Client: My antibody Fv covers a patch of helix and loop on the acyl carrier protein of a Gemmatimonadales bacterium.

The target sequence is: MGDESRISSRVRQLLAQVLDVPPDSIGPGFSADSTGGWTSLNHLMLVSQLESEFEVVFSNQEIGELTSFTAIIEALGRRLDAGT

The starting design is: VH: EVQLQESGPSLVKPSQTLSLTCSVTGDSITSDDWSWIRKFPGNKLEYMGYIDFFGETYYHPSLKSRISITRDTSKNQHYLQLSSVTTEDTATYYCANGPGDYWGEGTLVTVSA VL: DIVLTQSPATLSVTPGDSVSLSCRASQSVKSFLHWYQQKSHESPRLLIKYASTLESGIPSRFSGSGSGTDFTLSINSVETEDFGMYFCQQVYELPKTFGGGTKLEIK

Here is the predicted structure of the unmutated complex.
Amino acid sequence: MGDESRISSRVRQLLAQVLDVPPDSIGPGFSADSTGGWTSLNHLMLVSQLESEFEVVFSNQEIGELTSFTAIIEALGRRLDAGT
Amino acid sequence: EVQLQESGPSLVKPSQTLSLTCSVTGDSITSDDWSWIRKFPGNKLEYMGYIDFFGETYYHPSLKSRISITRDTSKNQHYLQLSSVTTEDTATYYCANGPGDYWGEGTLVTVSA
Amino acid sequence: DIVLTQSPATLSVTPGDSVSLSCRASQSVKSFLHWYQQKSHESPRLLIKYASTLESGIPSRFSGSGSGTDFTLSINSVETEDFGMYFCQQVYELPKTFGGGTKLEIK
């Protein structure tokens, strides 16, 4: 099983860097709907950086669903628990 | 209205474990991150760490070998444990939410033989 | 850790004076800096978040400015309830750190 403190803090850092927002603004309700900087271009950049950071490949369906901090953590948790 | 209240012993002996509870009312603790901060004599503030809404923790590196932050979502409480205390751990301890807009009243903990 | 240096350590003023408090960071924190007030025997109270955003319920005589390494809290026409300690906090990277504080006291 993965180290959960490594997943949450690493995702928060990537979100903050890609979206140029303060890390402490990234809480449970943080989503594409709650911030104006989550553009289609930044979304694709975020997905690419998540795949690189966690060494995973998301499906096209997953990419469309990675639109909140919670959704990203849950998707990564599934991938890392499955041994990838 | 969100309210936070610290509770626990006000006097702890050196080498013991300091244990504090933060009770949260007015919102679920799964709706935010929760931090512990302490204020030393002389007005120095130190951010100790947090537990986030997923239950993942962060600890200040200087405390990492001695600190534990946990939660009980059914009681809507989170907890601080600080082991092997010395007189240098004497401080007022606060719990706060992640953004820092809600703080508890603080509790003074004195570490004395 | 990012060190925040607040100056002056103490400001003695008469009610009605306008003041500026300085916070300097050891490296850039962009605009990810908060200001807190703490009166005697009270908890810290968030005044300004992200360098310049006034927190809800805080009087408009408080304002914040700066970015990078140099930050200022301004109080236009100090009132008697404003005396106390003021702390800056960077929220750019972990561990979050506080400045050493400025005491605002009556002259």

How do they meet?

Consultant: The heavy chain (HC) lies over Ser8, Arg12, Pro28 and Phe69, and the light chain (LC) over Asp20 to Asp24. Every structure and outcome here is a computed prediction, not a measurement. Numbering is sequential along each chain, and residues without HC or LC are the target's. Each variant is compared with the best design so far.

Client: What does LC Val91→Thr do?

Consultant: The calculation disfavors it. The valine rests against Asp24, while the threonine variant has no reliable pose. The two are similar in size, so the added polarity may be the problem.

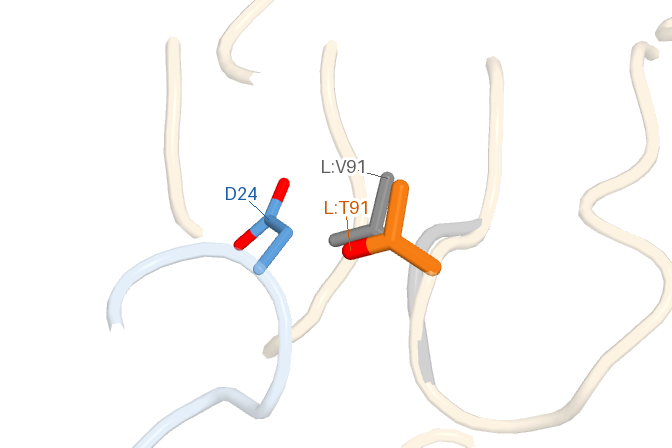
LC Val91→Thr near Asp24, overlaid on the earlier pose, with the old side chain gray, the new one orange and target residues blue. Each close-up shows one of several predicted models, with close polar atoms joined by dashes; the discussion ignores those that don't recur across predictions.

Client: And HC Tyr50→Ala?

Consultant: It is disfavored. The tyrosine hydrogen-bonds to Arg12, which alanine's methyl group cannot do, and the binder's placement becomes uncertain.

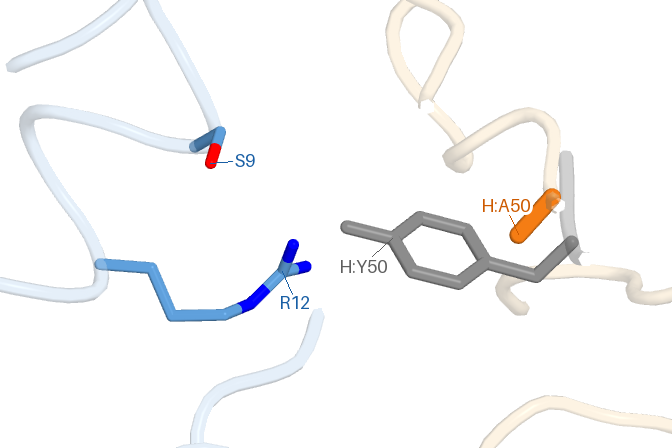
HC Tyr50→Ala with Ser9 and Arg12.

Client: How about HC Asp52→Ser?

Consultant: Also disfavored, with no dependable structure. The aspartate hydrogen-bonds to Ser8 and forms a salt bridge with Arg12. Serine is shorter and neutral, so it presumably cannot do both jobs.

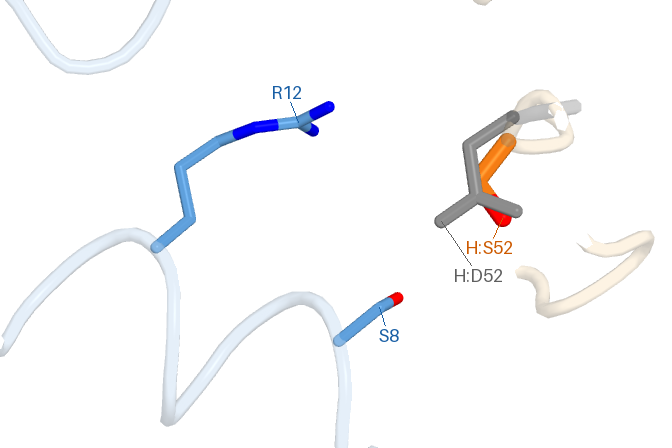
HC Asp52→Ser with Ser8 and Arg12.

Client: What if HC Phe53→Ile comes with LC Phe32→Gly?

Consultant: The pair is disfavored. The HC ring lies against Gly27, Pro28 and Phe69, and the LC ring covers Val21, Pro22 and Pro23. Without them no convincing pose emerges, though either loss could be responsible.

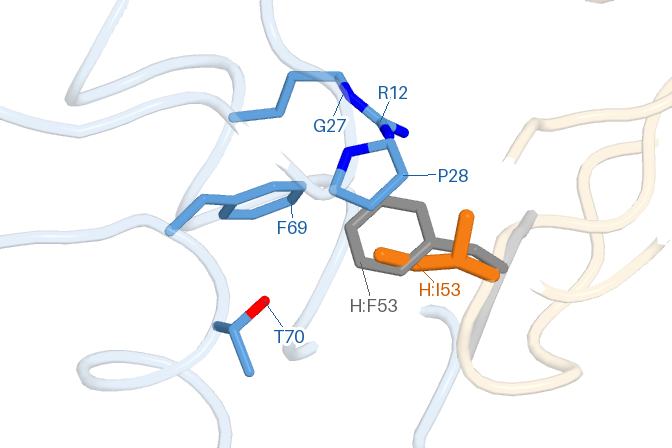
HC Phe53→Ile, overlaid on the earlier pose, near Gly27, Pro28 and Phe69.

Client: And HC Thr30→Phe with LC Phe32→Arg?

Consultant: The calculation goes against this variant and cannot place it reliably. The threonine only grazes Pro28. Arginine puts a flexible, charged side chain where a ring covers valine and prolines, a plausible mismatch, but the two effects are not separated.

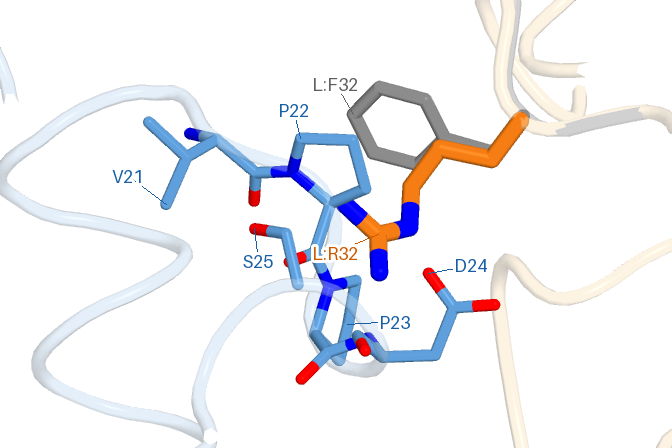
LC Phe32→Arg, overlaid on the earlier pose, near Val21, Pro22 and Pro23.

Client: What about HC Tyr50→Ser plus LC Tyr92→Leu?

Consultant: That is disfavored, and the pose is unresolved. Serine keeps a hydroxyl but probably cannot reach Arg12, which would fit the alanine result. LC Tyr92 only brushes Pro23, though its replacement may contribute.

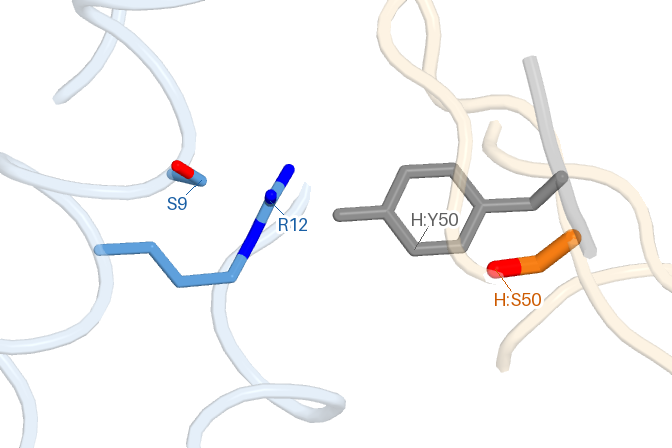
HC Tyr50→Ser with Ser9 and Arg12.

Client: Does HC Ser31→Asp with HC Asp32→Ser change anything?

Consultant: The calculation is essentially indifferent. Both positions skim Pro28 before and after, so the charge's exact location seems unimportant at this edge. The starting design stays.

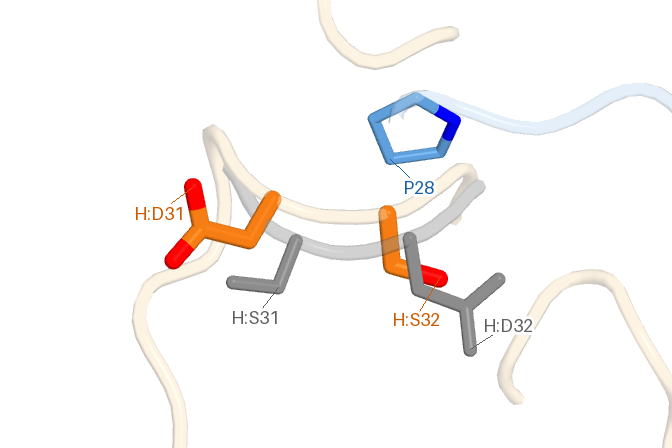
HC Ser31→Asp and HC Asp32→Ser beside Pro28.

Client: And LC Val91→Ile?

Consultant: It comes out disfavored, without a trustworthy pose. One extra carbon may crowd the contact with Asp24. Taken with threonine, this suggests a site sensitive to both size and polarity.

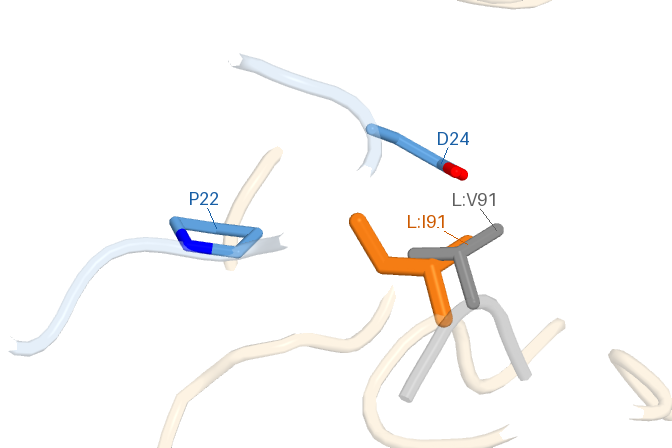
LC Val91→Ile with Pro22 and Asp24.

Client: How does HC Pro99→Lys with LC Phe32→Trp fare?

Consultant: The calculation favors it, making it the best design so far. Tryptophan keeps the contacts with Val21, Pro22 and Pro23 and extends to Asp20. Lysine lightly touches Asp24, where proline has no consistent contact. Broader ring coverage and a complementary charge could each help, even though HC Asp52 loses its salt bridge with Arg12.

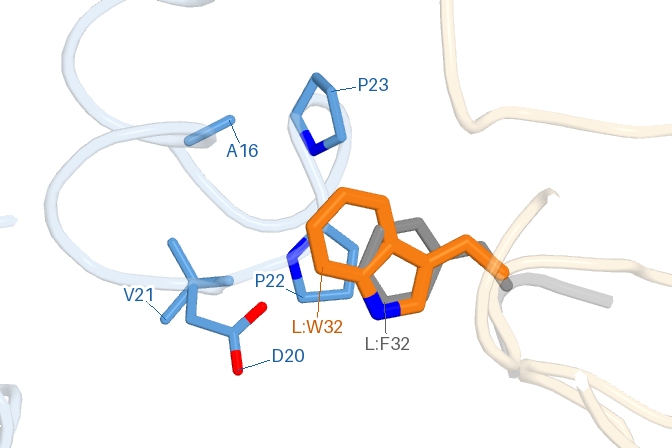
LC Phe32→Trp with Asp20, Val21, Pro22 and Pro23.

Client: From there, what about LC Trp32→Gly and LC Tyr92→Asn?

Consultant: They are strongly disfavored, and the complex is no longer well defined. Glycine removes the whole ring spanning Asp20 to Pro23. That is the likelier cause, since the tyrosine only grazes Gln13 and Pro23, but neither mutation is isolated.

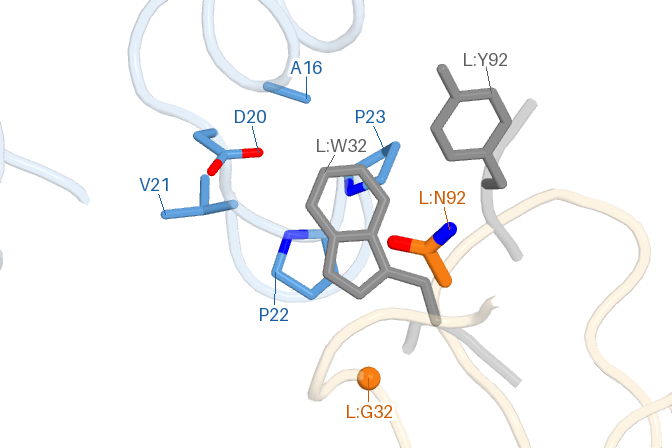
LC Trp32→Gly and LC Tyr92→Asn near Asp20, Val21, Pro22 and Pro23.

Client: And HC Phe53→Tyr together with LC Tyr50→Leu?

Consultant: This pair is disfavored, with no settled pose. The first adds a hydroxyl to the ring lying on Gly27, Pro28 and Phe69. The second removes a ring that contacts Pro22 and Asp24, along with its hydrogen bond to Asp24. Either could be costly.

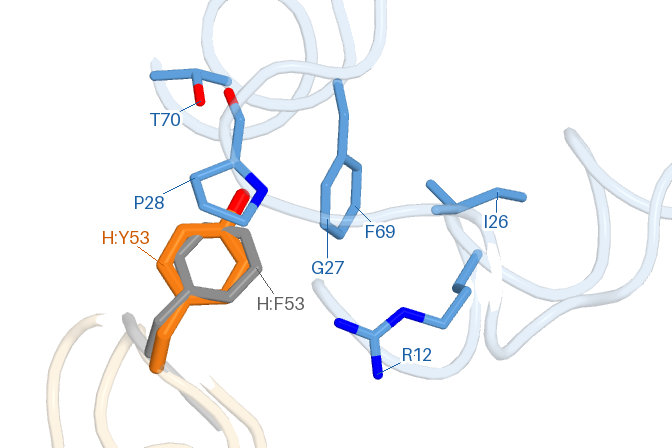
HC Phe53→Tyr near Gly27, Pro28 and Phe69.

Client: What happens with HC Ser31→Gly and HC Phe54→Val?

Consultant: This variant is favored and becomes the best design so far. Glycine skims Pro28 as serine does. The phenylalanine contacts Ser8, Phe69, Thr70 and Ile73, whereas valine just brushes Ser8, and HC Phe53 also loses Gly27. However, HC Glu56 gains a hydrogen bond to the Ser9 backbone. Less bulk may let the loop settle against the helix, though neither mutation can take the credit alone.

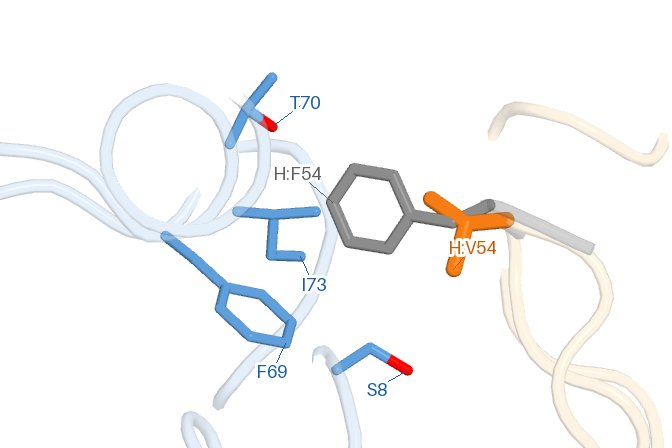
HC Phe54→Val with Ser8, Phe69, Thr70 and Ile73.

Client: How about HC Asp32→Ala with LC Tyr50→Asn?

Consultant: The calculation disfavors them. Asparagine still meets Pro22 but loses tyrosine's packing and hydrogen bond with Asp24, probably the main cost. Alanine gives up a faint touch on Pro28. HC Phe53 regains Gly27, apparently without compensating.

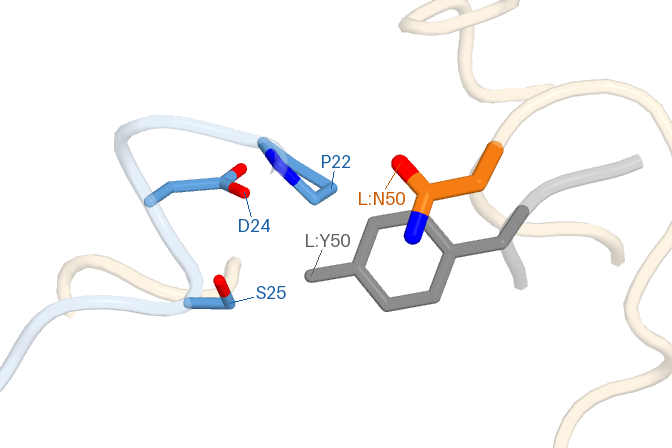
LC Tyr50→Asn with Pro22, Asp24 and Ser25.

Client: And LC Tyr92→Phe alone?

Consultant: It is neither favored nor disfavored, so it is not kept. Both rings just brush Pro23, suggesting the hydroxyl contributes little.

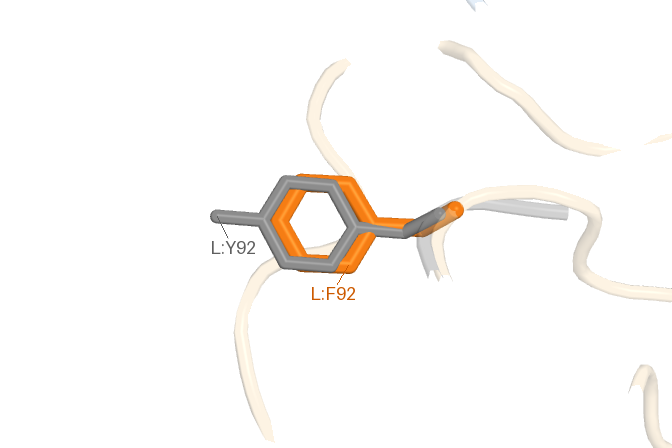
LC Tyr92→Phe, with no target residue near enough to be drawn.

Client: What does HC Asp33→Gln do?

Consultant: It is heavily disfavored by the calculation. The aspartate forms a salt bridge with Arg12, and with glutamine no reliable pose is found. Glutamine can hydrogen-bond but is longer and uncharged, so a short acidic side chain appears important.

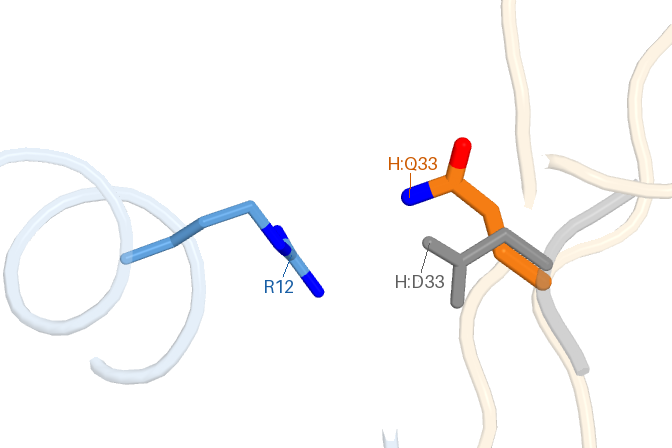
HC Asp33→Gln beside Arg12.

Client: What about LC Val91→Lys with LC Tyr92→Met?

Consultant: The calculation strongly disfavors them. Lysine keeps valine's contact with Asp24 and adds a salt bridge, but LC His34 loses its hydrogen bond to Asp24 and LC Tyr50 stops packing against it. Methionine drops the light touch on Pro23. The long lysine may disrupt more than it adds, though methionine could share the blame.

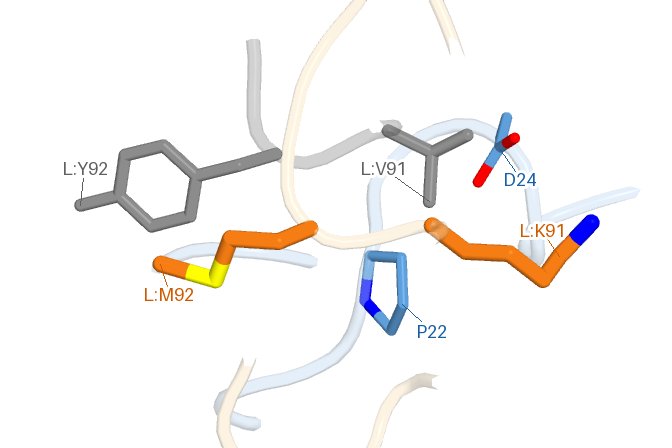
LC Val91→Lys and LC Tyr92→Met near Pro22 and Asp24.

Client: And HC Phe53→Ile by itself?

Consultant: It is disfavored by a wide margin. Phenylalanine now spans Pro28, Phe69 and Ile73, while isoleucine reaches only Pro28. Being hydrophobic seems insufficient without the ring's reach and flat face.

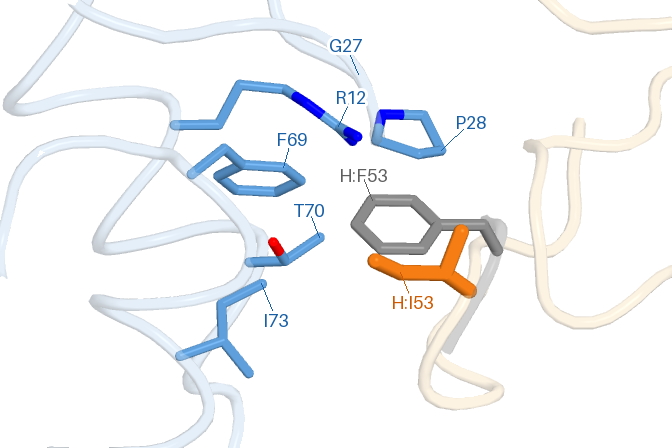
HC Phe53→Ile with Pro28, Phe69 and Ile73.

Client: How does HC Gly98→Glu turn out?

Consultant: It is favored, and it is kept. Glycine has no lasting target contact, and glutamate only grazes Asp24, a like charge, so its own contacts don't explain the gain. LC Lys96 newly packs against Asp24, and the glutamate may help position it.

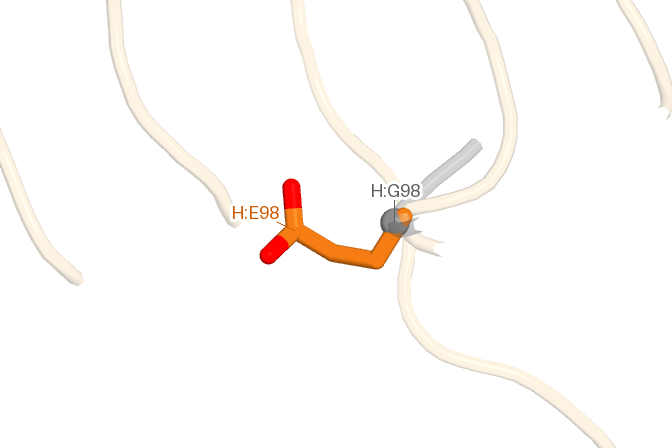
HC Gly98→Glu, with no target residue close enough to be shown.

Client: Which design is best overall?

Consultant: That one, which the calculation favors greatly over the start, with a confidently modelled interface. It carries HC Ser31→Gly, HC Phe54→Val, HC Gly98→Glu, HC Pro99→Lys and LC Phe32→Trp.

Its sequence is: VH: EVQLQESGPSLVKPSQTLSLTCSVTGDSITGDDWSWIRKFPGNKLEYMGYIDFVGETYYHPSLKSRISITRDTSKNQHYLQLSSVTTEDTATYYCANEKGDYWGEGTLVTVSA VL: DIVLTQSPATLSVTPGDSVSLSCRASQSVKSWLHWYQQKSHESPRLLIKYASTLESGIPSRFSGSGSGTDFTLSINSVETEDFGMYFCQQVYELPKTFGGGTKLEIK

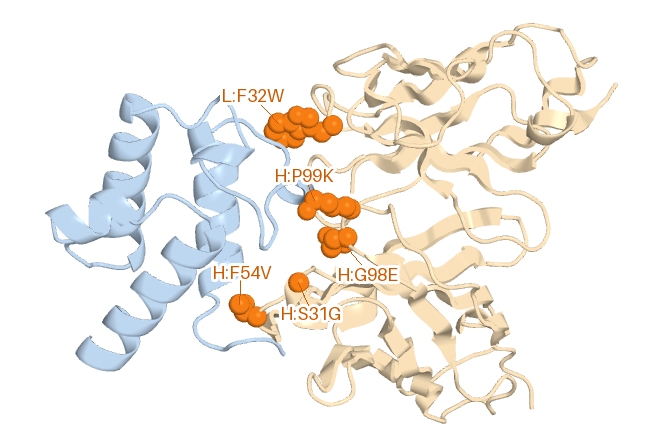
The final complex, with the target pale blue, the binder pale orange and side chains that differ from the start as orange spheres.

Client: So what does this target want from a binder?

Consultant: The predictions favor keeping the partners of two charged residues. Arg12 takes salt bridges from HC Asp33 and HC Asp52, the latter present again in the final model, and a hydrogen bond from HC Tyr50. Asp24 takes hydrogen bonds from LC His34 and LC Tyr50, a salt bridge from LC Lys96, and close packing from the small, nonpolar LC Val91.

They also favor aromatic rings on the proline-bearing patches: HC Phe53 over Pro28, Phe69 and Ile73, and LC Trp32 over Asp20 to Pro23, with LC Lys30 pairing with Asp20. HC Glu56 hydrogen-bonds along Ile7 to Ser9, and the neighboring HC position 54 need not be bulky. HC positions 31 and 32 tolerate some change, and LC position 92 accepts phenylalanine.

The predictions argue against shortening or neutralizing the partners of Arg12, removing the rings at HC 53, LC 32 or LC 50, and replacing LC Val91 with something larger or more polar, even for a new salt bridge.